# Reshaping a minibinder for the competence protein ComFB

Our target was the competence protein ComFB from Spongiibacter, or possibly one domain of it: MFLSEDVHNFMEALVEEEFSRRNLPSQYERSYLEDLFCLSLNALPAKYVRHALDMRMYMSPEERGELELQVRKAVENASEILRRDRRSENRDD

Our starting point was this 89-residue minibinder: NELFERFKRYRGSEKLANVMEKYADKLEKFVAENFGDGSPESREKTREKLRDTLRFLFRQHGLPPDEEVIDEIVSEIMREVERELKEEQ

Computed backbone of the complex, before any changes:
Amino acid sequence: MFLSEDVHNFMEALVEEEFSRRNLPSQYERSYLEDLFCLSLNALPAKYVRHALDMRMYMSPEERGELELQVRKAVENASEILRRDRRSENRDD
Amino acid sequence: NELFERFKRYRGSEKLANVMEKYADKLEKFVAENFGDGSPESREKTREKLRDTLRFLFRQHGLPPDEEVIDEIVSEIMREVERELKEEQ
Repeated sequence: MFLSEDVHNFMEALVEEEFSRRNLPSQYERSYLEDLFCLSLNALPAKYVRHALDMRMYMSPEERGELELQVRKAVENASEILRRDRRSENRDD
Repeated sequence: NELFERFKRYRGSEKLANVMEKYADKLEKFVAENFGDGSPESREKTREKLRDTLRFLFRQHGLPPDEEVIDEIVSEIMREVERELKEEQ
């Protein structure tokens, strides 16, 4: 029994949408995107749901705007962290 | 029924057909709830909400983003809901 297949962190979808909005997949290798994704998610409160589509369909515009702003800031902050880290060492392992 | 069979044939994708089988009724109810007065402005707002919902659904299930397919599904759902609302008045 794999409960992780039936429960979702809704914030993952929002972070991926923000990555797409910024056109990041065309600019960076997968390893960078994975690091950015982890850092962004770890800076966000999780929102675990069983029915992500229902959440998306019926979320108020106000709540959606608040979540999208939180996500945007988290991705921006994570990008800054990675930029400083890559510049200081230029090694990543 | 008819929407279900139509979705099963979209691009020959079994994954898309299975997703639409699971969610078509829910999407139709969502559209019906948001249909408003049926004006051109109200219909366009509903289409945009449905597009957003379908983009989310495609991403959630690992379907490639395909705006042409999404627009086709939107048109089918809108047509079906309009028919049903007309019959229930």

Let's begin with the site. The binder's second and third helices lay against a largely nonpolar patch formed by the target's Phe10, Ala13, Ala52, Leu53, Met57 and Tyr58. The target also offered charges of both signs: acidic Glu17 and Asp54, and basic Arg56 and Arg64.

Every structure and binding outcome here was predicted by computer, and none was measured. Each candidate was built from, and compared with, the best design so far, which I'll call the incumbent. Mutations always refer to the binder.

## 1. p.Lys26Glu

Lys26, on the binder's second helix, formed a salt bridge with the target's Asp54 and rested against its Met57. Introducing glutamate was predicted to lower binding sharply, and no reliable bound arrangement emerged. The likely reason was that an attraction had become a repulsion between two acids.

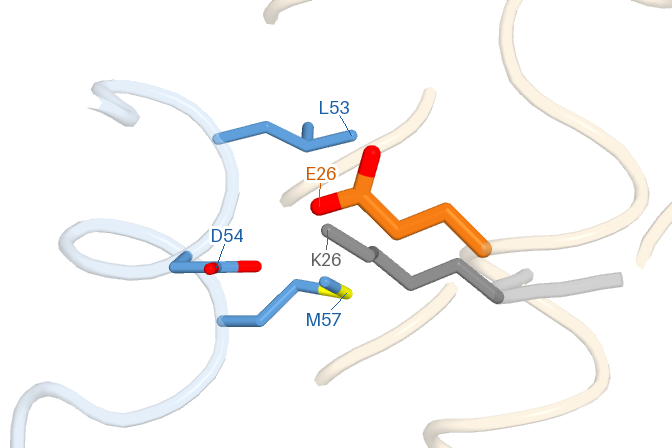
Here is p.Lys26Glu beside target Leu53, Asp54 and Met57, with the old side chain gray, the new one orange and target residues blue. Throughout, dashed lines are the polar contacts of just the one model drawn; the text goes by what most predictions agree on, which may be fewer bonds.

## 2. p.Phe56Ala

On the binder's third helix, Phe56 nestled among target Phe10, Ala13, Ala52, Leu53 and Arg56. In the modelling, alanine appeared to compromise binding. It reached only Arg56 of those five. Binder Lys49 picked up contacts with target Arg56 and Met57, but these presumably could not replace a large, well-packed ring.

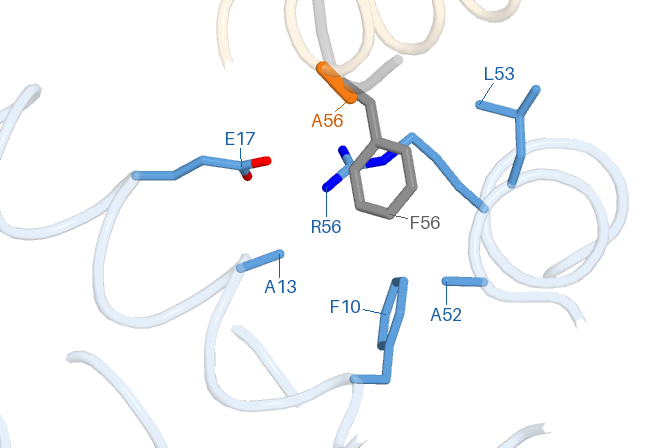
The p.Phe56Ala mutation is shown among target Phe10, Ala13, Ala52, Leu53 and Arg56.

## 3. p.Arg59Lys

One turn along, binder Arg59 leaned on the target's Glu17. The change to lysine hurt predicted binding badly, leaving no trustworthy complex. Both residues are positive, so charge alone was apparently not enough, though the contacts did not explain so large a drop.

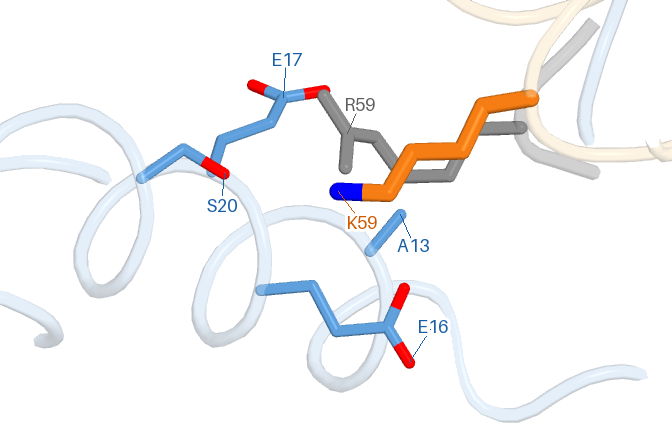
This view shows p.Arg59Lys with target Ala13, Glu16, Glu17 and Ser20.

## 4. p.Phe30Tyr

Back on the second helix, binder Phe30 lay against target Met57 and Tyr58. Introducing tyrosine lowered the computed binding. The ring kept both partners, while binder Lys49 gained hydrogen bonds to the target's backbone and binder Lys26 lost its packing against target Asp54. Perhaps the added hydroxyl was awkward in these nonpolar surroundings.

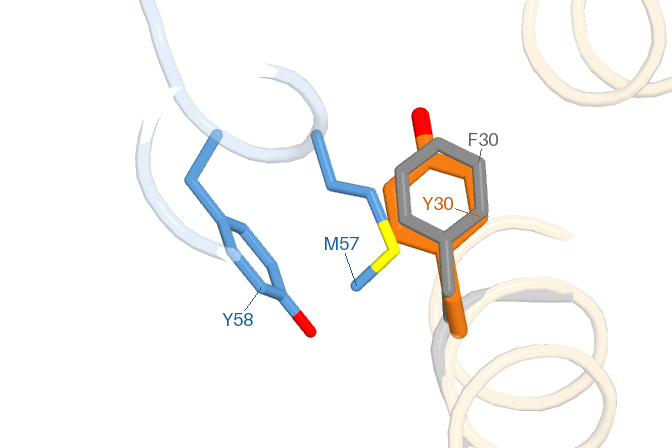
Here p.Phe30Tyr appears beside target Met57 and Tyr58.

## 5. p.Tyr23Gln/p.Glu33Asp

On the same helix, binder Tyr23 touched target Leu53, and binder Glu33 hydrogen-bonded to target Tyr58. Together, the mutations appeared neutral for predicted binding, so the starting design remained the incumbent. The glutamine still met Leu53, while the shorter aspartate only grazed Tyr58. That suggested neither the ring nor the hydrogen bond was essential.

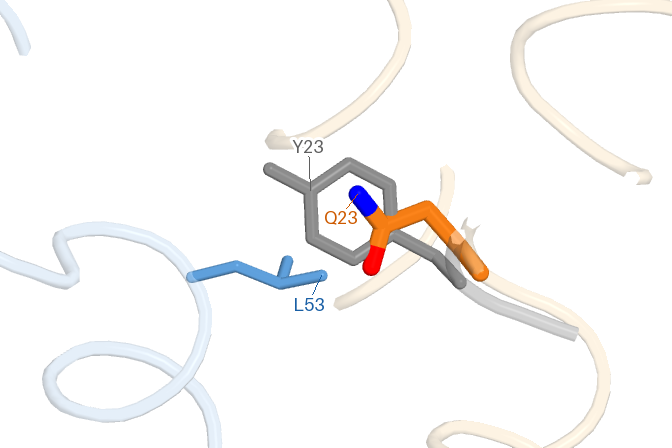
The p.Tyr23Gln mutation is drawn with target Leu53.

## 6. p.Asp52Glu

Asp52, on the binder's third helix, made salt bridges to both Arg56 and Arg64 of the target. The change to glutamate hurt modelled binding severely, and the binder could not be placed with confidence. Glutamate keeps the charge but adds one carbon, so the paired bridges probably depended on precise reach.

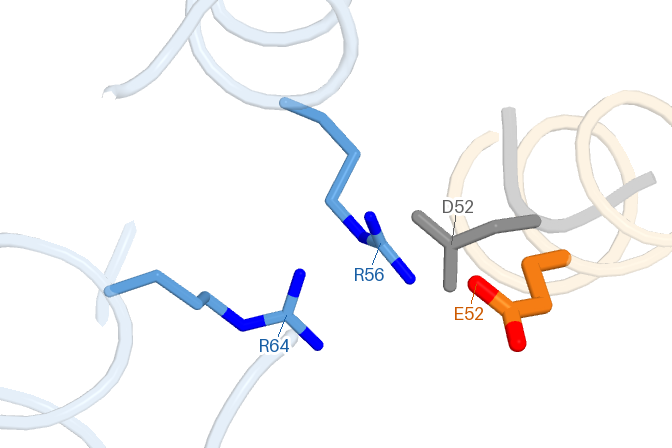
Here we see p.Asp52Glu with target Arg56 and Arg64.

## 7. p.Gln60Leu

Farther along that helix, binder Gln60 only brushed target Ala52. Introducing leucine was predicted to raise binding, and this candidate became the incumbent. The leucine settled against target His8 and Ala52. Elsewhere, binder Lys22 gained a salt bridge to target Asp6, and binder Lys26 let go of target Met57. A nonpolar side chain probably suited this spot better than an amide.

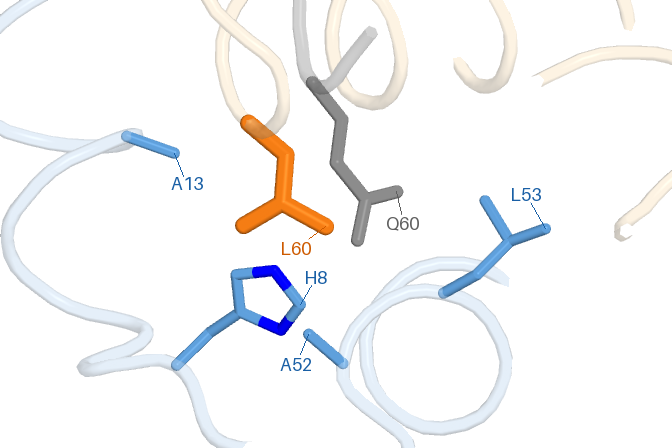
This view shows p.Gln60Leu among target His8, Ala13, Ala52 and Leu53.

## 8. p.Phe56Tyr

Binder Phe56 still sat among target Phe10, Ala13, Ala52, Leu53 and Arg56. In the prediction, tyrosine appeared to weaken binding. All five contacts survived, and binder Lys26 even regained target Met57, so the contacts offered no explanation. One possibility was the cost of burying a hydroxyl in a mostly nonpolar pocket.

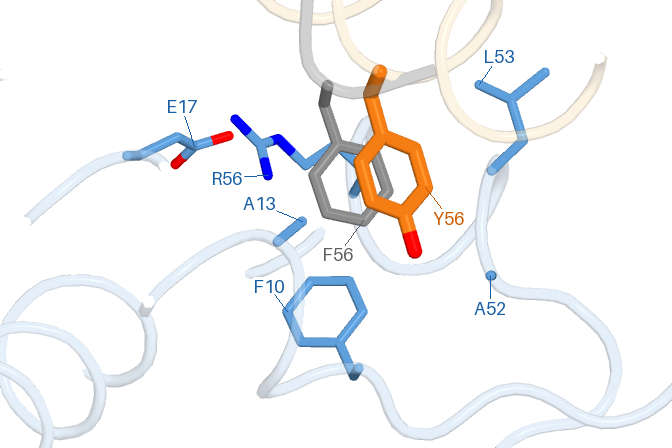
The p.Phe56Tyr mutation is shown with target Phe10, Ala13, Ala52, Leu53 and Arg56.

## 9. p.Tyr23His

Recall that binder Tyr23 rested on target Leu53. The change to histidine was about neutral for computed binding, and the incumbent stayed. Histidine kept the contact, as glutamine had, so this position seemed to accept quite different side chains.

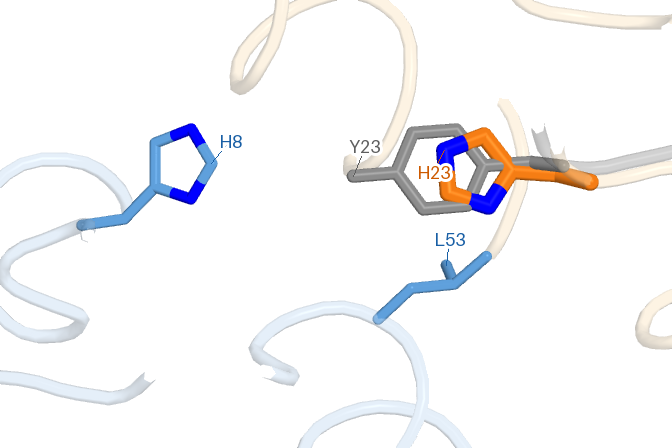
Here p.Tyr23His appears beside target His8 and Leu53.

## 10. p.Glu2Leu/p.His61Tyr

Glu2, on the binder's first helix, had no lasting contact with the target, and His61, on its third, just skimmed target His8. Introducing both mutations raised predicted binding, and both were carried forward. The leucine made no stable target contact either, and the tyrosine only grazed target Glu5 and His8. The contacts left the gain unexplained, and neither mutation could be credited alone.

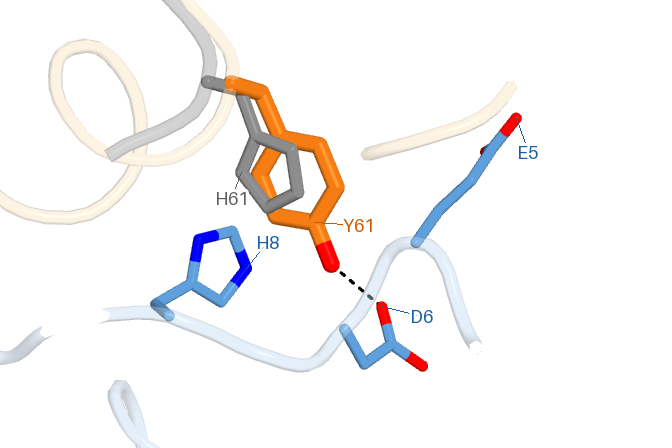
The p.His61Tyr mutation is drawn with target Glu5, Asp6 and His8.

## 11. p.Leu27Arg

Leu27, on the binder's second helix, lay just within reach of target Leu53 and Met57. In the modelling, arginine appeared to compromise binding. It found no regular partner on the target, and binder Phe56 lost its contact with target Leu53. A long, charged side chain may have unsettled the nearby packing.

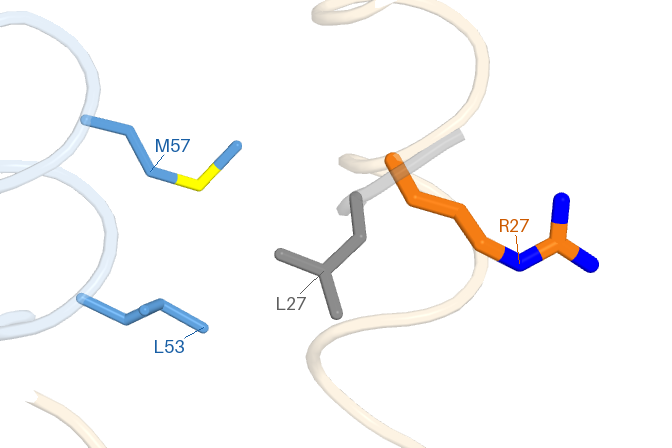
Here we see p.Leu27Arg with target Leu53 and Met57.

## 12. p.Glu33Leu/p.Tyr61Thr

Binder Glu33 hydrogen-bonded to target Tyr58, while binder Tyr61 brushed target Glu5 and His8. The double change was roughly neutral for predicted binding and was not kept. The leucine lay against Tyr58, the threonine held no target contact, and binder Thr53 lost touch with target Leu53. Nonpolar packing may have replaced the hydrogen bond, though opposing effects could also have cancelled.

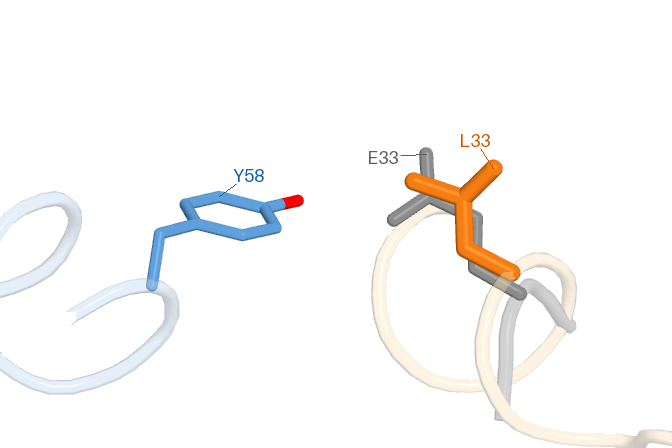
This view shows p.Glu33Leu beside target Tyr58.

## 13. p.Lys26Arg/p.Leu27Phe

Binder Lys26 both packed and paired its charge with target Asp54, while binder Leu27 lightly touched target Leu53 and Met57. Introducing the two mutations lowered modelled binding. Arginine kept the salt bridge without the packing, and phenylalanine pressed against Leu53. Two bulkier neighbours may have fitted poorly, but their effects could not be separated.

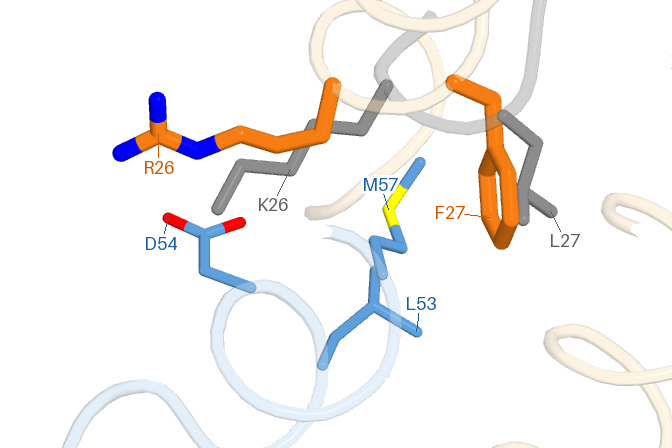
Here p.Lys26Arg/p.Leu27Phe appears with target Leu53, Asp54 and Met57.

## 14. p.Leu60Ser

The incumbent's Leu60 rested against target His8 and Ala52. In the computation, serine appeared to damage binding greatly, and no dependable complex emerged. Being small and polar, serine probably offered neither leucine's greasy surface nor the bulk of the original glutamine.

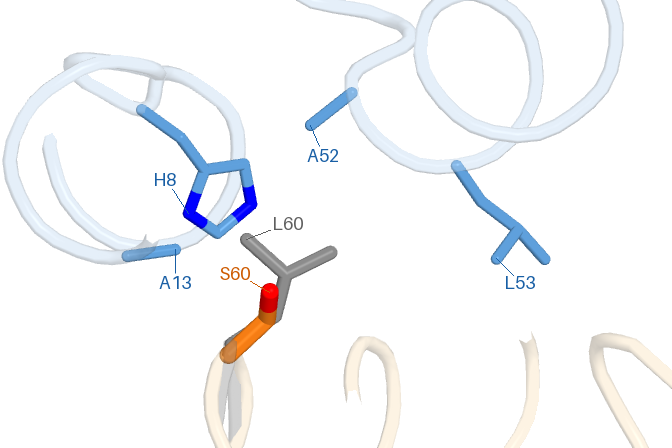
The p.Leu60Ser mutation is shown among target His8, Ala13, Ala52 and Leu53.

## 15. p.Arg59Ile

By now binder Arg59 lay along target Glu16 and Glu17, without a salt bridge to either. The change to isoleucine helped predicted binding, giving a new incumbent. Isoleucine kept both contacts and added target Ala13, although binder Phe56 lost target Ala52 and Leu53. Taken with the lysine result, this suggested that shape and packing mattered more here than positive charge.

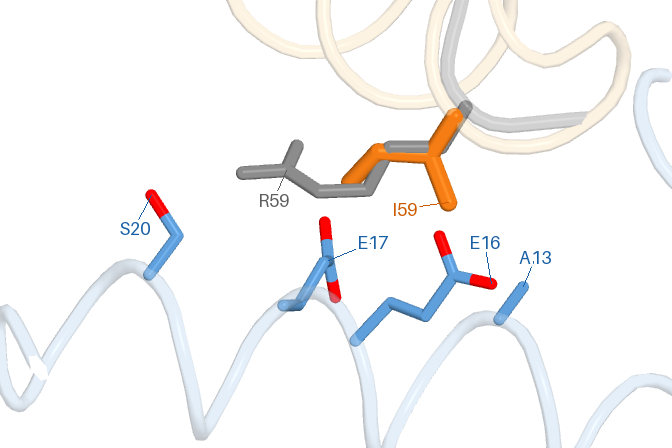
Here we see p.Arg59Ile with target Ala13, Glu16, Glu17 and Ser20.

## 16. p.Tyr23Ile/p.Asp52Tyr

Binder Tyr23 touched target Leu53, and binder Asp52 bridged target Arg56 and Arg64, close to the like charge of target Glu17. Introducing this pair was predicted to lower binding steeply, with no convincing placement of the binder. Losing both salt bridges was the likelier cause, given the earlier tolerance at binder position 23, but neither mutation was tested alone.

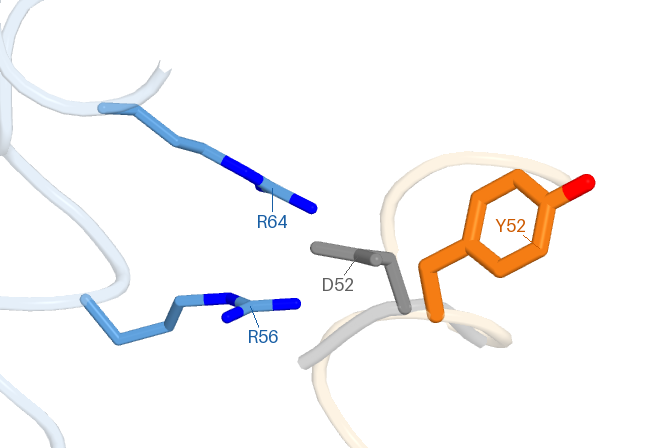
The p.Asp52Tyr mutation is laid onto the earlier design's pose, beside target Arg56 and Arg64.

## 17. p.Leu60Tyr

At this point binder Leu60 contacted target His8, Ala52 and Leu53. In the modelling, tyrosine appeared to compromise binding severely. The ring met target Ala13 and Ala52, while binder Lys22, Thr53 and Ile59 lost their links to target Asp6, Leu53 and Ala13, respectively. It was probably too large for the space and shifted the surrounding interface.

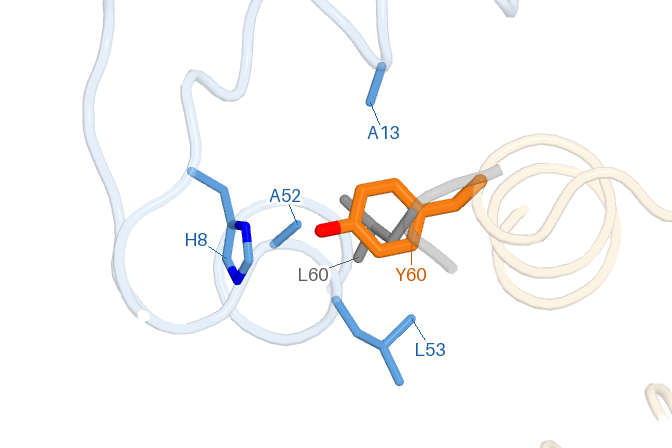
This view shows p.Leu60Tyr among target His8, Ala13, Ala52 and Leu53.

## 18. p.Pro65Leu

Pro65, in a binder loop, had no persistent target contact. The change to leucine was about neutral for predicted binding, and the incumbent stood. The leucine just reached target Ser20, binder Phe56 regained target Ala52, and binder Leu60 lost target Leu53. The position was probably too peripheral to matter much.

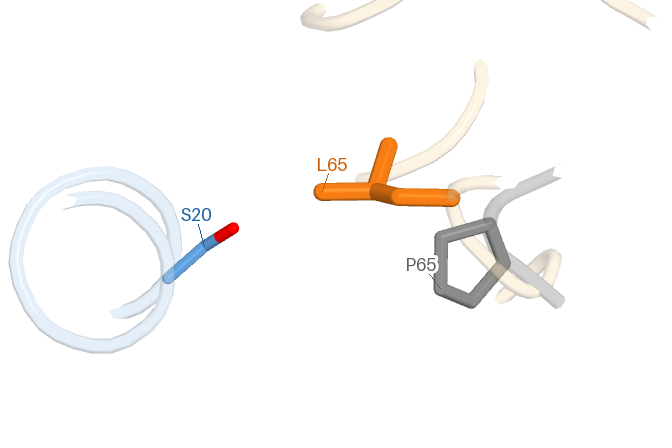
Here p.Pro65Leu appears beside target Ser20.

## What this target wanted from a binder

The best design carried p.Glu2Leu/p.Arg59Ile/p.Gln60Leu/p.His61Tyr: NLLFERFKRYRGSEKLANVMEKYADKLEKFVAENFGDGSPESREKTREKLRDTLRFLFILYGLPPDEEVIDEIVSEIMREVERELKEEQ

Its predicted binding was far better than the starting design's, and its interface was modelled with confidence. In that complex, binder Tyr61 hydrogen-bonded to target Asp6 and rested against target His8.

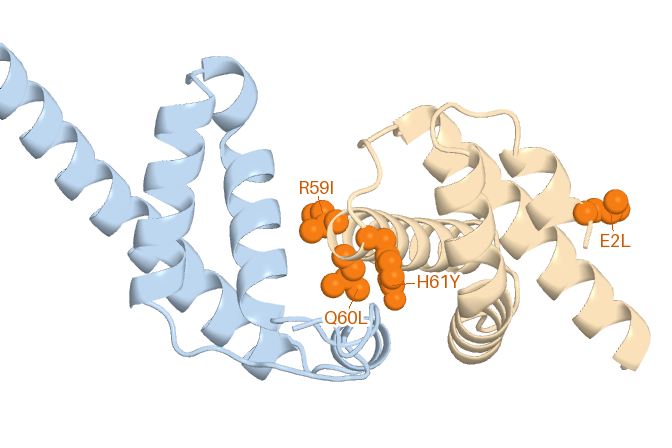
The whole final complex is shown with the target pale blue, the binder pale orange and side chains that differ from the start as orange spheres.

So what should you take away? The predictions favored a closely fitted nonpolar core. That meant phenylalanine at binder position 56, against target Phe10, Ala13 and Arg56, and another at binder position 30, against target Met57 and Tyr58. Beside the first, they favored branched aliphatic side chains: binder Ile59 over target Ala13, Glu16 and Glu17, and binder Leu60 against target His8, Ala52 and Leu53.

Around that core, they favored complementary charges of suitable reach, with binder Asp52 facing target Arg56 and Arg64, and binder Lys26 facing target Asp54. Binder Lys22 also paired with target Asp6, though it was never varied. Binder positions 23, 33 and 65 seemed more forgiving.

As for what to avoid in the binder, the predictions went against hydroxyls on either phenylalanine, alanine at 56, serine or tyrosine at 60, arginine at 27 and a reversed charge at 26. Even preserving charge was no safeguard, since glutamate at 52 and lysine at 59 were both predicted to bind far worse.